# Designing a minibinder against an Omphalotaceae oxidoreductase domain

The target is a Gfo/Idh/MocA-like oxidoreductase N-terminal domain-containing protein from Omphalotaceae.

Target sequence: MSENPESNPINIGFVGLSAKGWAATTLAPPLFAPPLSSKYTLVAVSTTSPESAEASAAKYSQLTASEKGVKAYHGSAESIARDKDVGMVAVAVKPMYQKDAAMKVIESGKDLFVELPVGRNHG

Starting minibinder: RRRAIFVEFHSDGRVKIYLTDANGNRRTIEVTFKDLSEERESALAAVLLYYLAADADPEELEEQVRRLA

In silico complex, binder last:
């Protein structure tokens, strides 16, 4: 085993991770390969619509080490921010949505990673 | 304690990174990338996520960030 047995992966939830698009092609793949795969387990995604969330969760349930698969949330980041299985939330959405998502996660007490593409969209 | 990383990607290649550690200590890293692509943004995010999960020394993180630039 190459992992430190005393180090537990962080359950990460991801706001703005659809089945396709920028996050799916550039940010999510490293989560499933060393070194990040030993540090994070993707357990939830949150997108703007139920259809995109379900597609994303189905895709990433095939890749994640989580025995429960990946949960799908949509709309407000409140639901993923309140999920007790989620220890950290990554936010990679358009700037107009990022403050609200960040505030929901801050209010929950979870660790937070936010990308702010100032003046540019990731999509 | 809650840790946070905020990353600002500016169109002129400036990147500002705001770190808050588990003790509430704050640090700002400012670098300029000559070629700010989505791939460079993604590589930076991966480095930051690794160092957060490994609870790494922020001085080592800053050095890694500057090497990416």
């Amino acid at each position: 085993m190459s992992e430190n047995p005393e180090s537990n992966p962080i359950n990460i939830g991801f706001v703005g991770l659809s089945a396709k698009g920028w996050a799916a092609t550039t940010l999510a793949p490293p989560l499933f390969a060393p070194p990040l795969s030993s540090k994070y387990t993707l357990v939830a995604v949150s997108t703007t619509s139920p259809e995109s969330a379900e597609a994303s969760a189905a895709k990433y349930s095939q890749l994640t080490a989580s025995e429960k698969g990946v949960k799908a949330y949509h709309g407000s980041a409140e639901s993923i921010a309140r999920d007790k299985d989620v220890g950290m939330v990554a936010v990679a959405v358009k700037p107009m949505y990022q403050k609200d998502a960040a505030m929901k996660v801050i209010e929950s007490g979870k660790d937070l990673f936010v990308e702010l593409p100032v003046g540019r969209n990731h999509g | 304690r809650r840790r946070a990383i905020f990353v600002e990607f500016h169109s002129d290649g400036r990147v500002k990174i705001y770190l808050t550690d588990a003790n509430g200590n704050r640090r700002t890293i400012e670098v300029t990338f000559k070629d700010l692509s989505e791939e460079r943004e993604s590589a930076l995010a991966a480095v930051l996520l690794y160092y957060l999960a490994a609870d790494a020394d922020p001085e080592e993180l800053e050095e890694q960030v500057r090497r990416l630039a």

Nothing here is measured in the laboratory: all structures and changes in binding are a model's predictions.

## Variant 1: F9W and A46Q

What happens with a larger ring in the binder's first strand, F9W, and a longer side chain in its first helix, A46Q?

Prediction: Binding is about the same. W9 keeps the backbone hydrogen bonds to target L116 and V118, and trades packing against target E115 for a hydrogen bond. Q46 rests against target P30 and L36, where alanine only grazed L36. These changes bring no net gain, so the starting design remains the parent sequence.

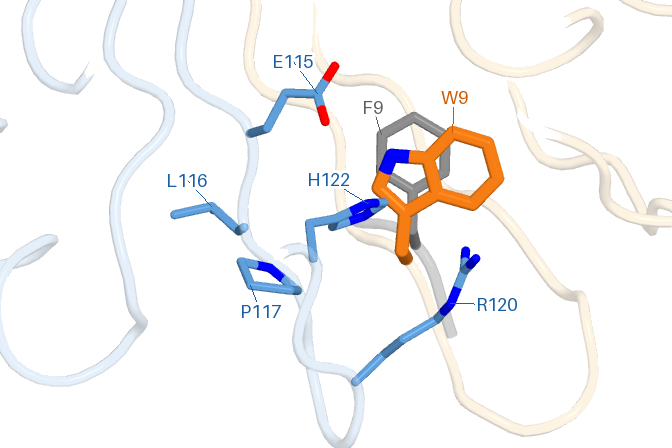
F9W near target E115, L116 and R120, with the old side chain gray, the new one orange and target residues blue. These views use one predicted model apiece and draw its polar contacts as dashes; the text counts only contacts that most of the models share.

## Variant 2: R2P and L49F

How does the binder respond to R2P in its opening loop and L49F in its helix?

Prediction: Modelled binding is stronger. L49 touched target L36, Y40 and F113; F49 keeps these and adds target L31, M88 and A90. P2 stays against target G109 but loses arginine's contact with target K110. The ring plausibly fills a hydrophobic pocket more completely, though neither mutation is tested alone. Both enter the parent sequence.

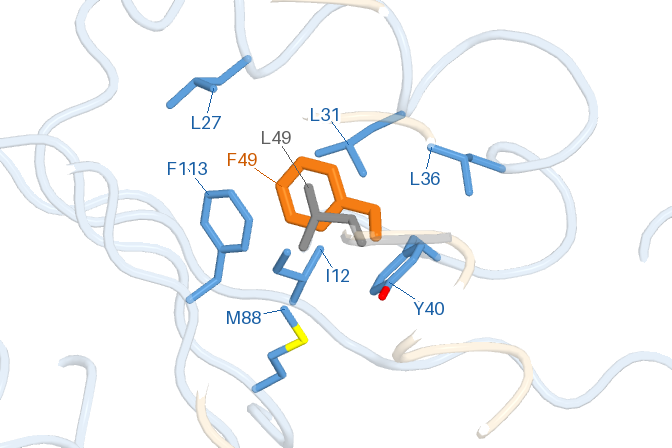
L49F among target L31, L36, Y40, M88 and F113.

## Variant 3: A4Q

What does A4Q, a longer and more polar side chain in the first strand, do?

Prediction: It makes predicted binding stronger. Alanine lightly touched target L112, and glutamine only brushes target I106 and L112, which hardly explains the gain. Farther away, binder F9 and E41 both come to lie against target W22, so the benefit may come from a shift in how the binder sits. A4Q is carried forward with R2P and L49F.

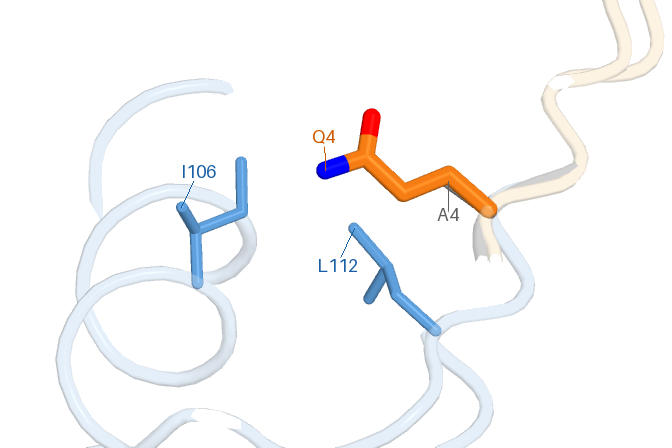
A4Q beside target I106 and L112.

## Variant 4: P2A and L52F

What follows from pairing P2A in the opening loop with L52F in the helix?

Prediction: Computed binding is much weaker. P2 sat against target G109 and K110, whereas A2 only skims that loop. F52 meets target M88, as leucine did. Despite some new contacts elsewhere, binder R3 loses its packing and salt bridge with target D111, and binder V7 leaves target F113. Proline's rigidity may help position R3, or the larger ring may displace the binder. Neither mutation is kept.

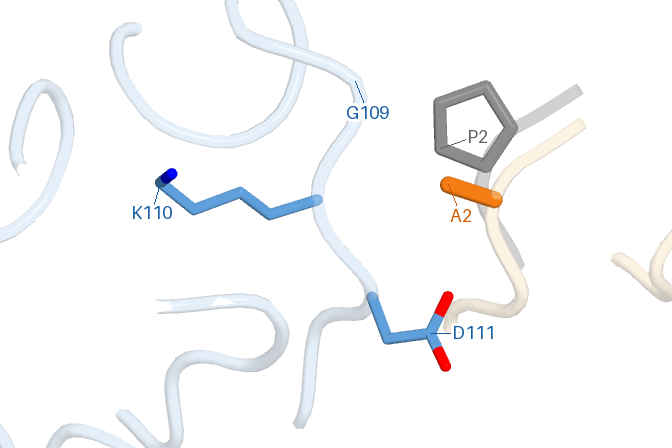
P2A beside target G109, K110 and D111.

## Variant 5: E8S and L36A

Does it matter if two binder side chains shrink, through E8S in the strand and L36A in a loop?

Prediction: Expected binding hardly moves. S8 retains contact with target L116 but not V118, and binder A36 gives up leucine's faint touch on target R120. Binder F9 also loses its backbone hydrogen bonds to target L116 and V118, and binder E41 its packing with target W22. This end of the strand pairing seems to tolerate some loosening. The parent sequence stays.

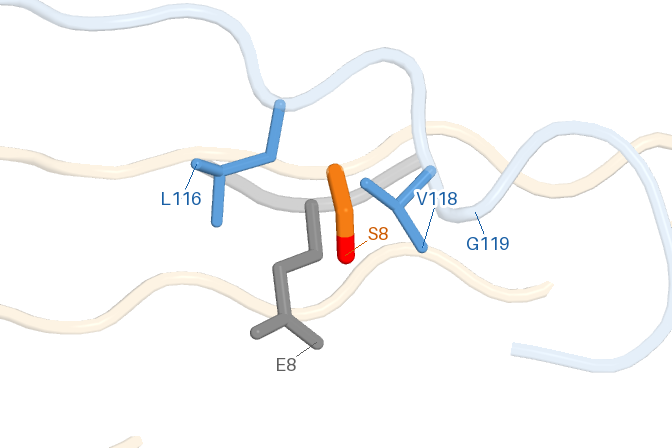
E8S near target L116, V118 and G119.

## Variant 6: E38D and Y50E

In the helix, what comes of shortening one acid with E38D and introducing another with Y50E?

Prediction: The pair gives weaker predicted binding. E38 lay against target W22, while D38 only grazes target T25 and T26. Y50 covered target P35, L36 and K39; E50 replaces that packing with a salt bridge to K39. Both positions give up surface contact, so either could be responsible, and both mutations are dropped.

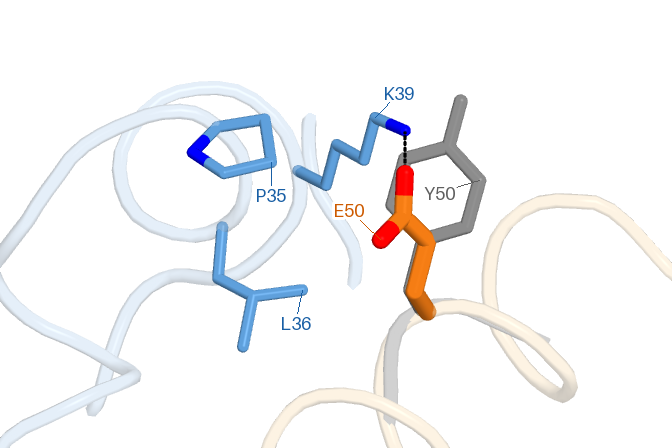
Y50E beside target P35, L36 and K39.

## Variant 7: S11D and E38D

How does E38D fare alongside S11D, in the loop after the first strand?

Prediction: Binding comes out weaker in the model. D11 loses serine's light contacts with target V118, G119 and R120. D38 exchanges packing against target W22 for a salt bridge to target R120. Meanwhile, target L116 loses its backbone hydrogen bond with binder V7 and its packing with binder F6 and E8. The new charge pair apparently cannot offset these losses, and the parent sequence stands.

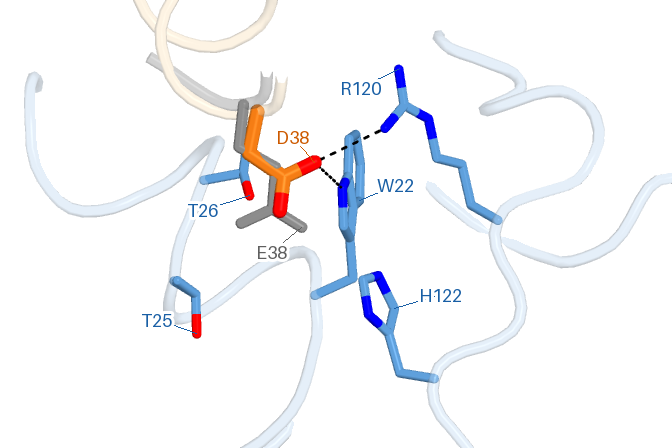
E38D with target W22, T25, T26 and R120.

## Variant 8: V7D and E41I

What if the strand gains a charge through V7D while the helix loses one through E41I?

Prediction: Modelled binding is far weaker. In the parent sequence, V7 lies against target F113 and E115 and pairs its backbone with target V114 and L116, while E41 engages target W22 and R120. The variant cannot be placed reliably, so its contacts are unknown. An aspartate beside target E115 could be repelled and costly to bury, but this pair alone cannot assign blame. Neither mutation is retained.

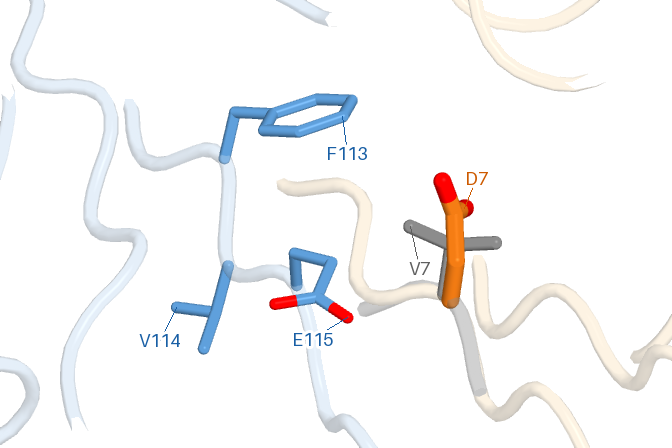
V7D laid onto the earlier design's pose, near target F113, V114 and E115.

## Variant 9: E38D

What does the helix mutation E38D do by itself?

Prediction: Alone, it yields weaker computed binding. Glutamate's packing against target W22 dwindles to a light touch on W22 and T26. Binder F9 also leaves target W22, binder A53 loses a hydrogen bond to target Y40, and binder E41 sits near the like charge of target E115. Since the mutation preserves charge, glutamate's extra reach is probably what matters. E38 stays.

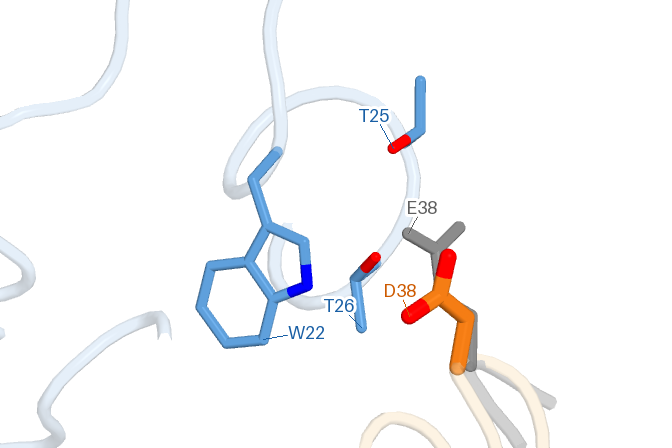
E38D beside target W22, T25 and T26.

## Variant 10: I5L

Does moving a side-chain branch in the strand, with I5L, change anything?

Prediction: Binding is essentially unchanged in the model. Like isoleucine, leucine rests on target F113 and forms backbone hydrogen bonds with target L112 and V114. Nearby, binder F49 trades target M88 for I12, and binder L52 gains target F113. Either hydrophobic shape seems to fit, and the parent sequence keeps I5.

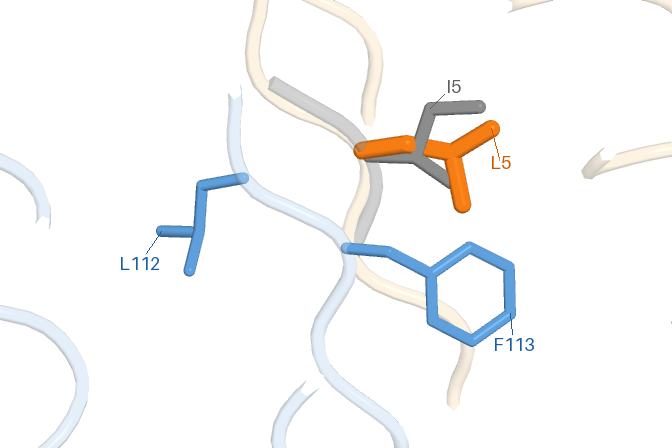
I5L next to target L112 and F113.

## Variant 11: Y50E

What is the effect of Y50E in the helix when nothing else is mutated?

Prediction: Expected binding is weaker. E50 again forms a salt bridge with target K39 in place of tyrosine's packing across target P35, L36 and K39. Binder F9, H10 and F49 also lose contact with target W22, V118 and M88, respectively. A broad ring likely suits this patch better because proline, leucine and the stem of lysine are all nonpolar. Y50 is retained.

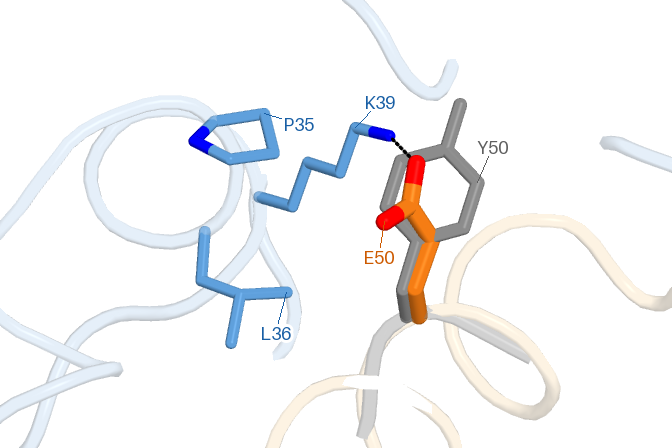
Y50E with target P35, L36 and K39.

## Variant 12: R3Q

How does R3Q, a neutral polar replacement at the start of the strand, affect the design?

Prediction: It leaves predicted binding much weaker. Q3 preserves the backbone hydrogen bonds to target D111 and L112, but loses arginine's packing and salt bridge with D111. At the strand's other end, binder F9 and H10 part from target W22 and V118. Backbone pairing appears insufficient here without the long, positive side chain, so R3 stays.

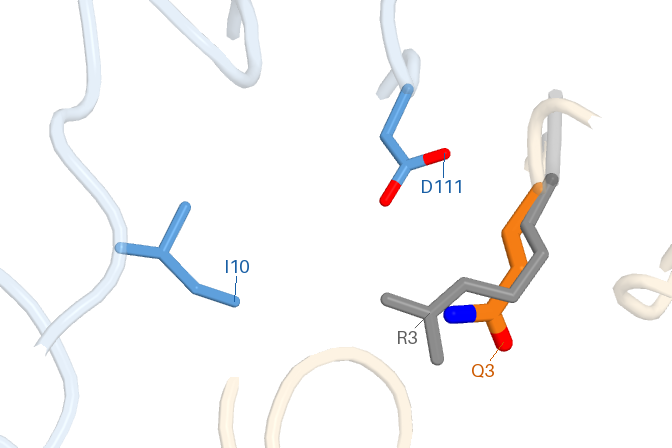
R3Q near target I10 and D111.

## Variant 13: E41I

What happens when the helix carries E41I alone?

Prediction: There is no clear change in computed binding. Isoleucine gives up glutamate's hydrogen bond to target W22 and salt bridge to target R120, but still lies against W22 and adds target T26. New packing may compensate for the lost polar contacts. The result also points to V7D as the likely cause of the large drop in variant 8. The parent sequence keeps E41.

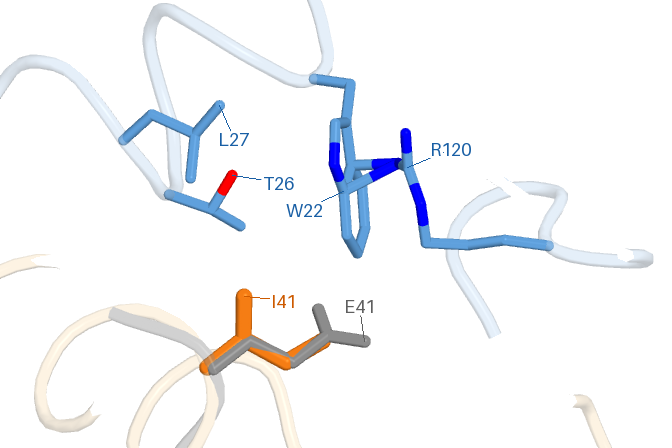
E41I among target W22, T26, L27 and R120.

## Variant 14: R3Y

What does an aromatic ring at the start of the strand, R3Y, do?

Prediction: Binding is modelled as far weaker. No dependable bound arrangement emerges, so there are no new contacts to compare with arginine's hold on target D111 and L112. Tyrosine is large and can form hydrogen bonds, but it lacks the positive charge that D111 seems to favor. The mutation is discarded.

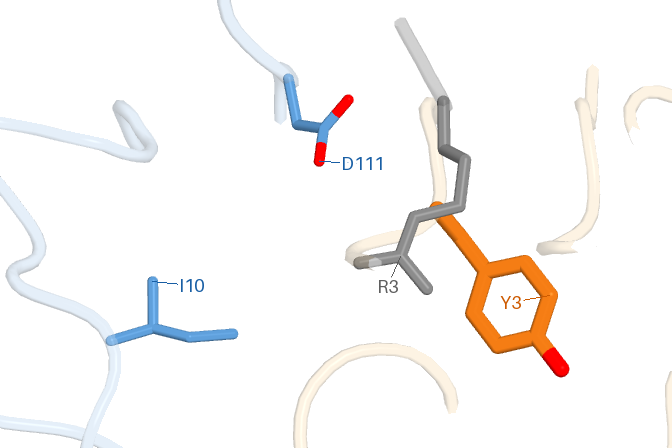
R3Y near target I10 and D111.

## Variant 15: R3I

Isoleucine is common in strands, so how does R3I fare?

Prediction: This variant shows much weaker predicted binding. Its position on the target is also uncertain, and isoleucine cannot reproduce arginine's salt bridge with target D111. Polar, aromatic and aliphatic replacements all fare badly, which suggests that the charge pair matters more than strand preference. R3 remains.

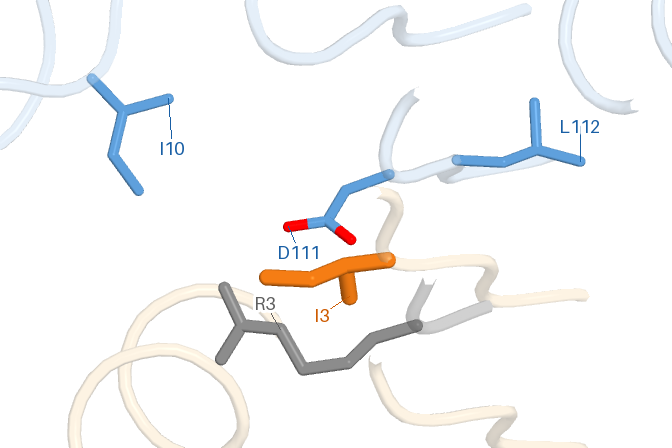
R3I laid onto the earlier design's pose, near target I10, D111 and L112.

## Variant 16: R3Q and L48G

What results from combining R3Q in the strand with L48G in the helix?

Prediction: Together they make expected binding far weaker. Q3 again keeps its backbone bonds while losing the salt bridge and packing with target D111. G48 scarcely reaches target F113, on which leucine rested. Glycine can also destabilize a helix, but R3Q already causes a large drop alone, so the cost of L48G is unknown. Neither is carried forward.

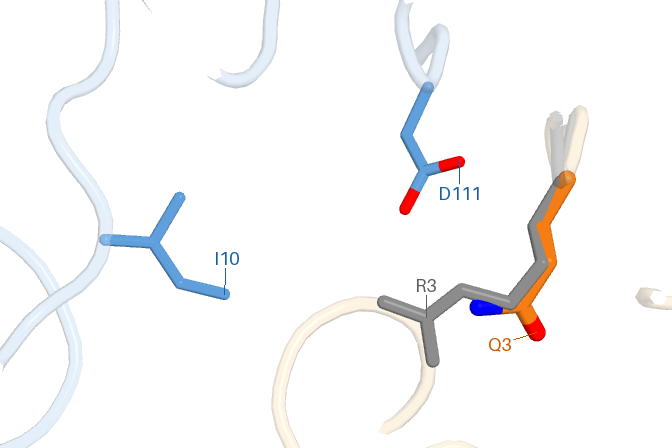
R3Q beside target I10 and D111.

## Variant 17: L48W

How does the helix respond to a larger side chain, L48W?

Prediction: Computed binding becomes much weaker. W48 keeps leucine's contact with target F113 and even adds a hydrogen bond to target E115. However, binder F6 loses target L116, binder H10 loses target V118, and binder F9 trades target W22 for V118. The bulky ring may push the strand out of its preferred position. The parent sequence keeps L48.

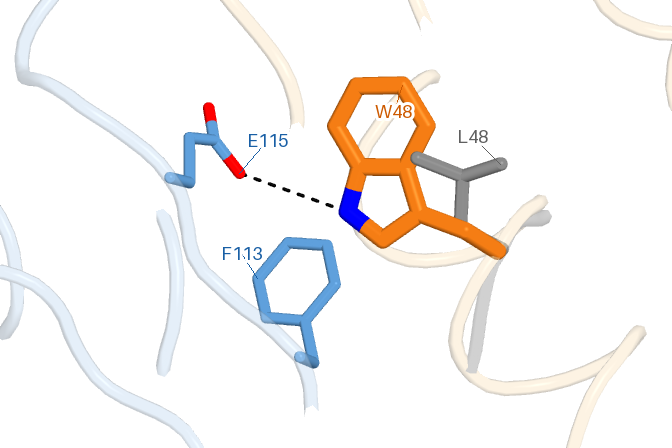
L48W beside target F113 and E115.

## Variant 18: H10Q

What does H10Q do at the far end of the first strand?

Prediction: The result is weaker modelled binding. Histidine lay against target V118, which glutamine only brushes. Binder F9 and E41 both lose their packing with target W22, and E41 approaches the like charge of target E115. The flat ring may steady this end of the interface better than a flexible amide does. H10 stays.

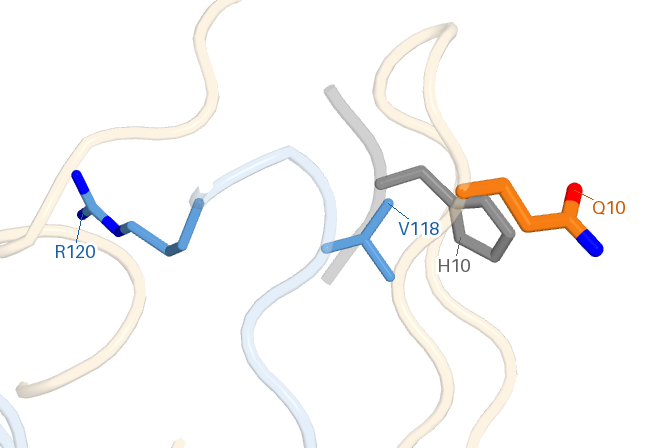
H10Q near target V118 and R120.

## The resulting design

The best design is variant 3, which carries R2P, A4Q and L49F. Its predicted binding is much stronger than that of the starting design, and its interface is modelled with confidence.

Final sequence: RPRQIFVEFHSDGRVKIYLTDANGNRRTIEVTFKDLSEERESALAAVLFYYLAADADPEELEEQVRRLA

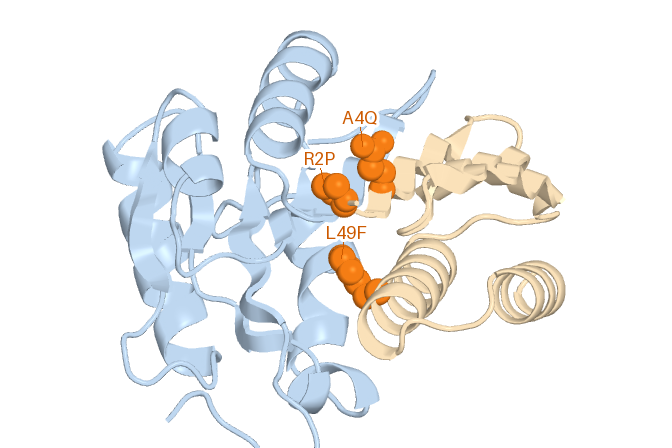
The whole final complex, with the target pale blue, the binder pale orange and the side chains that differ from the start as orange spheres.

## What this target wants from a binder

The predictions favor a binder strand that pairs with the target backbone from L112 to V118, with arginine at binder position 3 meeting target D111. Against target F113, they accept isoleucine or leucine at binder position 5 and appear to prefer valine over an acid at position 7. Binder Q4 helps for unclear reasons, and binder H10 suits target V118 better than glutamine does.

On the binder's helix, the favored design places F49 in the hydrophobic pocket around target L31, Y40 and F113, although it shares the credit with binder P2. The predictions also prefer Y50 across target P35, L36 and K39, leucine over tryptophan at position 48, and E38 reaching target W22. Binder positions 8, 9, 36, 41 and 46 seem to tolerate the replacements tried.

The predictions argue against neutralizing binder R3, shortening E38, crowding position 48 or trading Y50's packing for a salt bridge. Several variants with weaker predicted binding gain a polar contact while losing packing around target W22, so each new contact is best weighed against what it disturbs elsewhere.